Biochemist: The target is a HIT family protein from Paraphotobacterium marinum: MLETNIMSVKLDSVLKSDSHLLGYFPNSYILLMKEKIGPWVVLVPRQQENLTEWYELTESQQNSLNKEINCISHCLKNEFSTDKLNISIIGNIVSQLHIHIVSRQKNDYIWPKPIWGNTKNVQFSTSEIMPIKNKIVNYLTKNFVSFKTTK

The starting minibinder has 94 residues: NKKFTELTKEERLEVAKKYIKKVYEEADEDEIDEERHEAAVTVANRAVQAKDVEALEYALEVAKEGSKVDNPDIKAAFLELIDNAKSDIKELKR

This is the structural model for those sequences.
């Protein structure tokens, strides 16, 4: 008997341990990184097996993911004091394709440098991250019809 | 531990239909249309990756049925999937 879990795409264990899973877009997992900067959201495509590079996606798949990236981008600009978004695909440690969408503020402790190599390895506490999580989840529920939260 | 793309053509269609049936049977009433949309997206994307036109045509059939919903936002999501699946079918047949 074939099990329907064959349809799921496994989230990399490092991404899972470094984040809180906020929920799902149709084409990606939505992660909120624990590191105390940003907020720092990561989208992980979940509709392709063994996906490591952006160019492996069809144009249709790229367009669908762009809509999901844009939704997060609007969330971070509208709901947080974002001066710039830093959007990047960097996978030197975790090869599974994942897209970073980082809210940057002129007063954040890394400005104007990229966060790569400059974070302090200090995580949000539960009391600090829950309002951030709730704000993002509320925005996505209102602004993306096919968004599904973890509950 | 076999991936969808590693299945035979007949097995892929069987798994896709079983998956869609399971989603329809298990989805909460409040989320059924969103769950149906997500399931169709999943089958379509796996079919594309497997280069399986028959499985992709099944996903298109599911999306067409799903687009009959009254909610305009969900309907638009299904219509987008229909357009994408038609484009991908054309590309696979080229």
């Amino acid at each position: 008997m074939l099990e329907t879990n064959i349809m799921s795409v496994k989230l990399d264990s490092v991404l899972k341990s470094d984040s809180h899973l906020l929920g799902y877009f149709p084409n990606s997992y939505i992660l909120l990184m624990k590191e105390k900067i940003g907020p720092w959201v990561v989208l992980v495509p979940r509709q392709q097996e063994n996906l490591t590079e952006w160019y492996e996606l069809t144009e249709s798949q790229q367009n669908s993911l762009n809509k999901e990236i844009n939704c997060i981008s609007h969330c971070l600009k509208n709901e947080f004091s974002t001066d710039k978004l830093n959007i990047s695909i960097i996978g030197n440690i975790v090869s599974q394709l994942h897209i970073h969408i980082v809210s940057r503020q002129k007063n954040d402790y890394i400005w104007p440098k990229p966060i790569w190599g400059n974070t302090k390895n200090v995580q949000f506490s539960t009391s600090e991250i829950m309002p951030i999580k709730n704000k993002i989840v509320n925005y996505l529920t209102k602004n993306f019809v096919s968004f599904k939260t973890t509950k | 531990n076999k991936k969808f793309t590693e299945l035979t053509k007949e097995e892929r269609l069987e798994v896709a239909k079983k998956y869609i049936k399971k989603v329809y049977e298990e989805a909460d009433e409040d989320e059924i249309d969103e769950e149906r949309h997500e399931a169709a997206v999943t089958v379509a994307n796996r079919a594309v990756q497997a280069k399986d036109v028959e499985a992709l045509e099944y996903a298109l059939e599911v999306a067409k049925e799903g687009s009959k919903v009254d909610n305009p936002d969900i309907k638009a999501a299904f219509l987008e999937l229909i357009d994408n699946a038609k484009s991908d079918i054309k590309e696979l047949k080229r």

Where do they meet?

Structural biologist: Binder helix 2 lies across target loops carrying M7, P26, R46 to E49, and S146. The binder's opening loop and helix 1 meet the target's N-terminal region, while helix 4 reaches target S60 and K67. All structures and interface effects here are computed predictions, not measurements.

Biochemist: What does F4E do?

Structural biologist: Binder F4, in the opening loop, rests against target M7, and its backbone hydrogen-bonds to target E49. The mutation is expected to reduce affinity. Glutamate finds no stable partner and neighboring loop contacts disappear, probably because a charge suits methionine poorly.

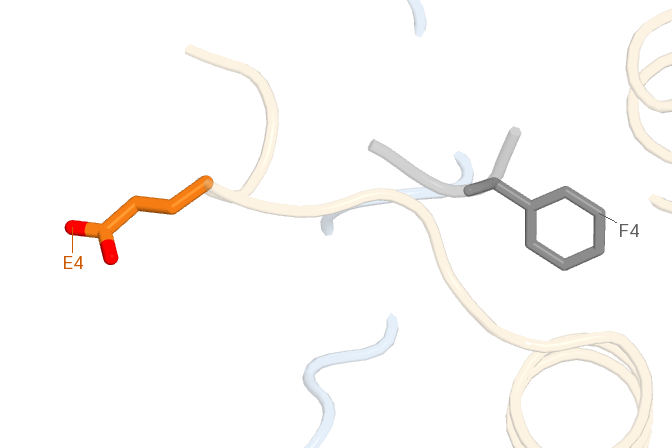
F4E, with the old binder overlaid on the new pose, the old side chain gray and the new orange; target residues, otherwise blue, are too distant to appear. Throughout, dashed lines are the polar contacts of just the one model drawn; the description keeps to bonds found in a majority of the models.

Biochemist: And V43A/V48I, in helix 2?

Structural biologist: V43 grazes target M7, and V48 grazes target T58 and Q61. The pair is expected to enhance affinity and enters the parent sequence. Both contacts stay marginal, but binder E34 now meets target S146 and binder N45 hydrogen-bonds to target N27, so the benefit may be indirect.

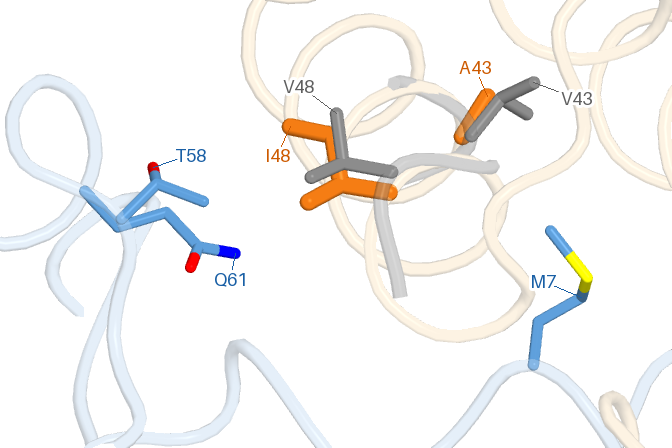
V43A/V48I beside target M7, T58 and Q61.

Biochemist: What about E34H/Q49R?

Structural biologist: Binder E34 touches target S146; binder Q49 lies against target Q48 and E49, hydrogen-bonding to the latter's backbone. This design is expected to reduce affinity sharply. It has no reliable pose, so contacts cannot explain why.

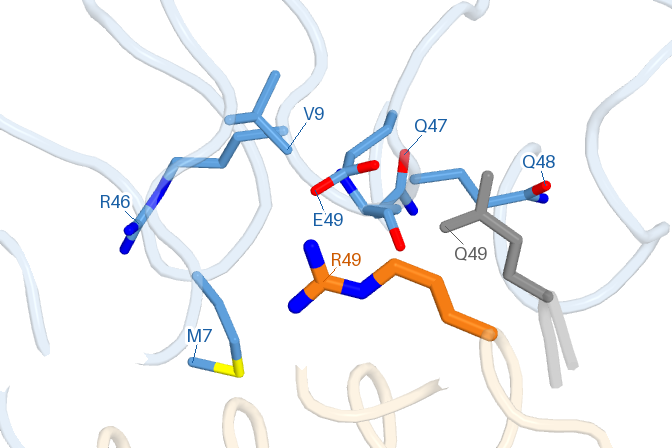
Q49R near target M7, V9 and R46 to E49.

Biochemist: How does K18N/R46I fare?

Structural biologist: Binder K18, in helix 1, touches target T4 and hydrogen-bonds to the backbone of target L2. Binder R46 contacts target M7 and bonds to its backbone. A large reduction in affinity is expected. Isoleucine still touches M7, but both hydrogen bonds vanish, a plausible cause.

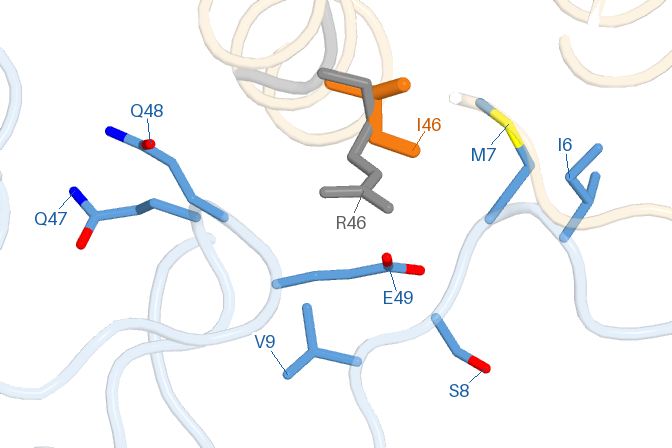
R46I among target I6 to V9 and Q47 to E49.

Biochemist: And H37M/Q49K?

Structural biologist: Binder H37 sits against target P26 and hydrogen-bonds to target S146, while Q49 holds the backbone of target E49. These mutations are expected to reduce affinity greatly. The binder cannot be placed confidently, leaving each mutation's role unclear.

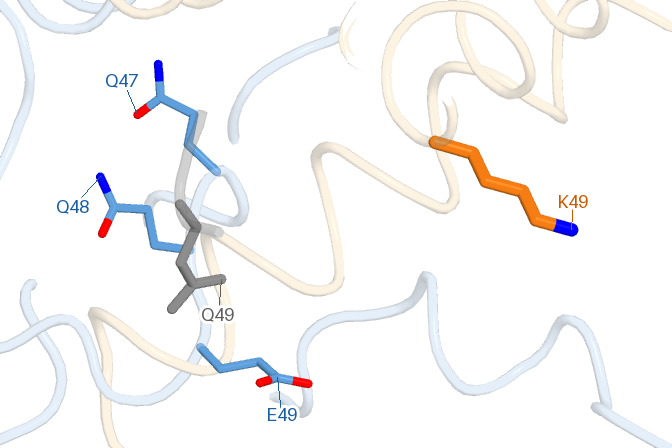
Q49K, overlaid on the earlier pose, beside target Q47, Q48 and E49.

Biochemist: What happens with N45T/Q49N?

Structural biologist: Binder N45 hydrogen-bonds to target N27 and Q61 and touches Q47; Q49 meets the same target loop. Again, affinity is expected to fall steeply. No dependable pose emerges, so insufficient reach of the shorter side chains is only a guess.

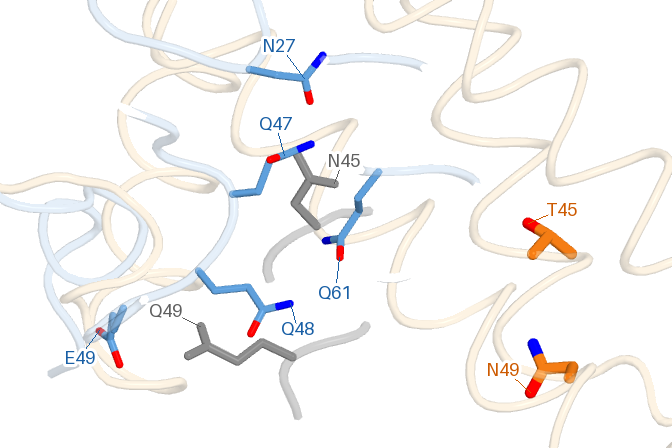
N45T/Q49N, overlaid on the earlier pose, with target N27, Q47 to E49 and Q61.

Biochemist: And E34H/V41R?

Structural biologist: E34 contacts target S146, and V41 covers target P26. The pair is expected to reduce affinity substantially. Histidine only brushes the target. Arginine bonds to P26's backbone but approaches target R46, so charge repulsion may contribute.

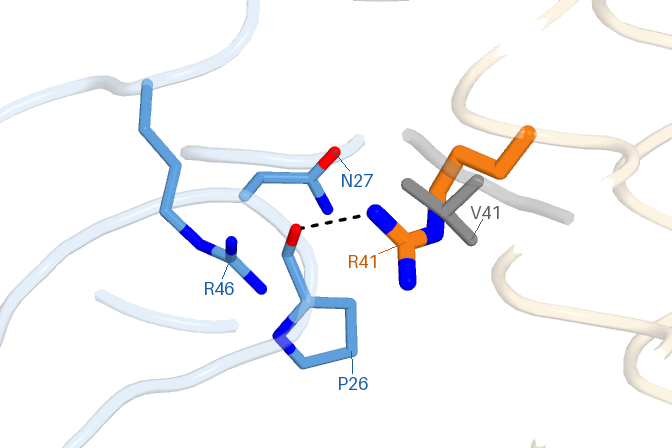
V41R beside target P26, N27 and R46.

Biochemist: What does E34D do alone?

Structural biologist: It shortens the side chain touching target S146, and is expected to reduce affinity markedly. Aspartate meets target K148 instead. Since the charge is unchanged, reach or shape probably matters here.

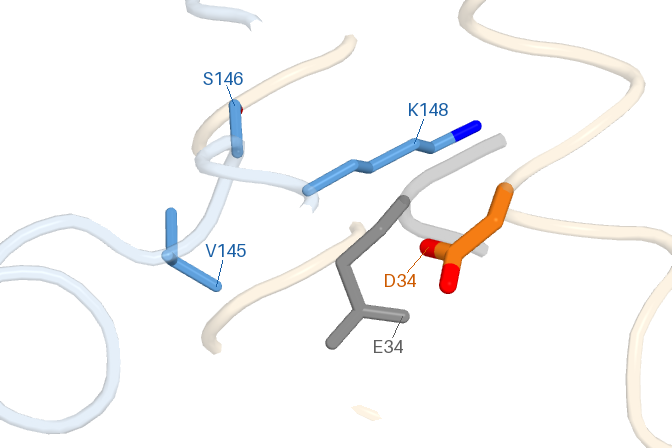
E34D with target V145, S146 and K148.

Biochemist: How about K2Y?

Structural biologist: Binder K2, in the opening loop, skims target I6. Expected affinity is about the same. Tyrosine also only skims it, apparently too peripheral for its ring to matter.

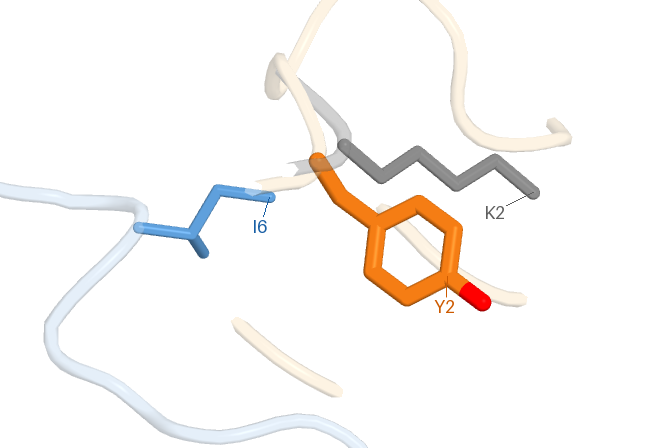
K2Y near target I6.

Biochemist: And E38F?

Structural biologist: E38, in binder helix 2, forms salt bridges with target R46 and K148. The mutation is expected to enhance affinity and joins the parent sequence. Phenylalanine nestles among target Y24, F25, P26, R46, S146 and K148. Burying a ring against these largely nonpolar surfaces probably outweighs the lost charge pairs.

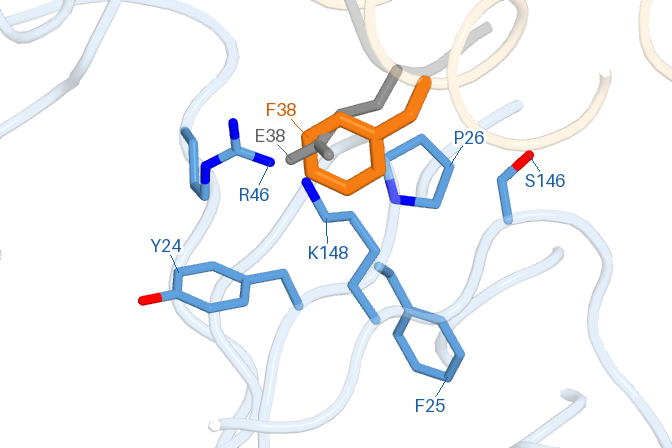
E38F among target Y24, F25, P26, R46, S146 and K148.

Biochemist: What of H37S/F38V/T42V?

Structural biologist: H37 bonds to target S146, F38 occupies that patch, and T42 touches target M7. Together they are expected to reduce affinity severely when mutated this way. V42 retains M7, but S37 and V38 scarcely reach the target, the pose shifts, and binder R46 loses its hydrogen bonds to the target backbone. Lost bulk may unseat the helix.

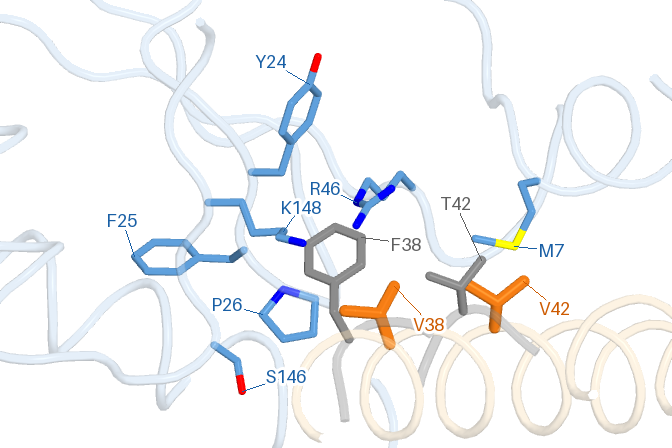
F38V/T42V with target M7, Y24 to P26, R46, S146 and K148.

Biochemist: And Q49D?

Structural biologist: Binder Q49 contacts target Q48 and E49. Little change in affinity is expected, and the parent sequence stays. Aspartate keeps the Q48 contact and the bond to E49's backbone, which may suffice.

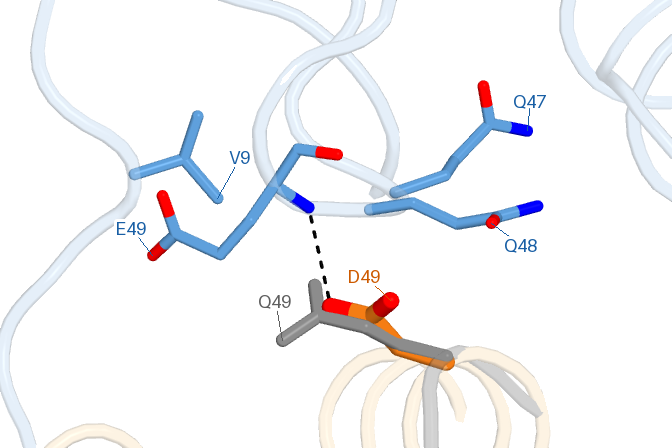
Q49D beside target V9 and Q47 to E49.

Biochemist: What about K18A?

Structural biologist: In this parent sequence, K18 only brushes target M1 and L2. The mutation is expected to leave affinity essentially unchanged and is not kept. Alanine makes no lasting contact, but there was apparently little to lose.

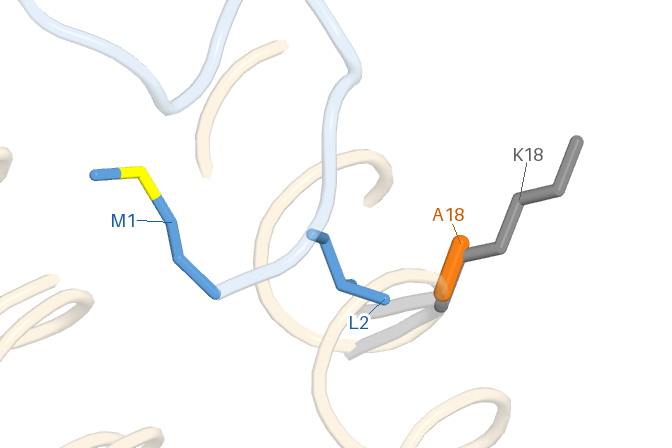
K18A near target M1 and L2.

Biochemist: And K18A/A43V/Q49D?

Structural biologist: K18 and A43 lightly touch the target's N-terminal region, while Q49 bonds to the backbone of target E49. This combination is expected to enhance affinity and becomes the parent sequence. A18 has no steady partner, the restored V43 grazes target M7, and D49 keeps the bond. These contacts do not explain the gain.

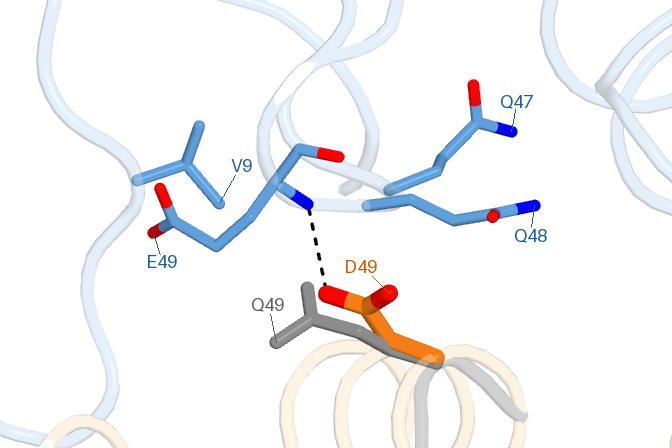
Q49D in the combined design, with target V9 and Q47 to E49.

Biochemist: What does E35K do?

Structural biologist: Binder E35, in helix 2, forms a salt bridge with target K148. Predicted affinity hardly moves, so E35 stays. Lysine makes no persistent contact, suggesting that the bridge contributes little.

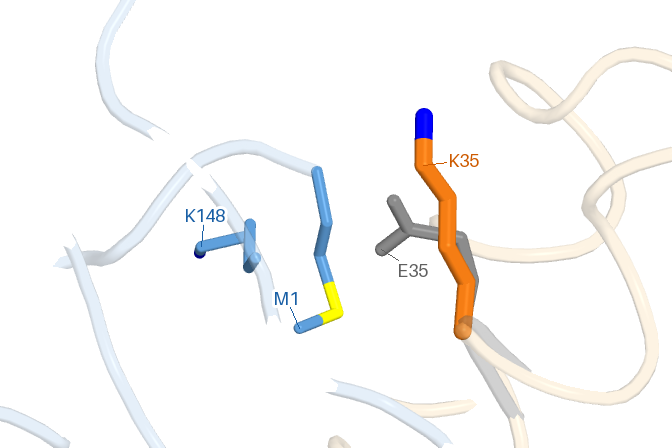
E35K with target M1 and K148.

Biochemist: Which design is best overall?

Structural biologist: The one carrying K18A/E38F/V48I/Q49D, which has a confidently predicted interface and is expected to enhance affinity greatly over the start: NKKFTELTKEERLEVAKAYIKKVYEEADEDEIDEERHFAAVTVANRAIDAKDVEALEYALEVAKEGSKVDNPDIKAAFLELIDNAKSDIKELKR

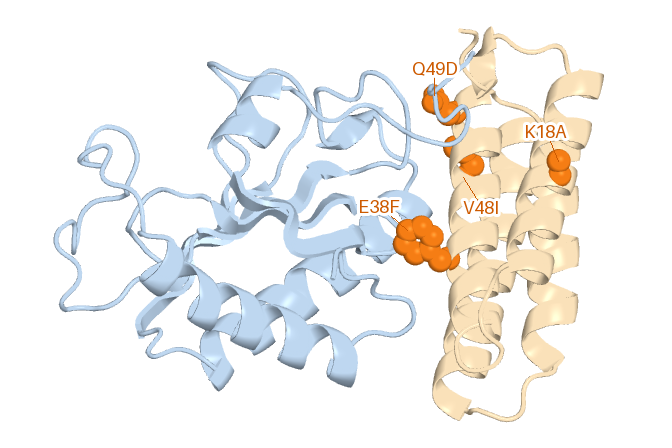
The final complex, with the target pale blue, the binder pale orange and side chains that differ from the start as orange spheres.

Biochemist: So what does this target want from a binder?

Structural biologist: The predictions favor an interface centered on binder helix 2, with a large aromatic at 38 against target Y24 to P26, glutamate at 34 beside target S146, and a hydrophobic loop residue at 4 against target M7. They also favor keeping binder H37, N45 and R46 for hydrogen bonds and V41 for compact packing, though these change only alongside other mutations. Binder position 49 accepts glutamine or aspartate, while 2 and 35 appear tolerant, as does 18 with F38 present.

On the binder, they disfavor an acid at 4, a shorter side chain at 34 and, judging only from combined mutations, a small residue at 38 or positive charge at 41 or 49.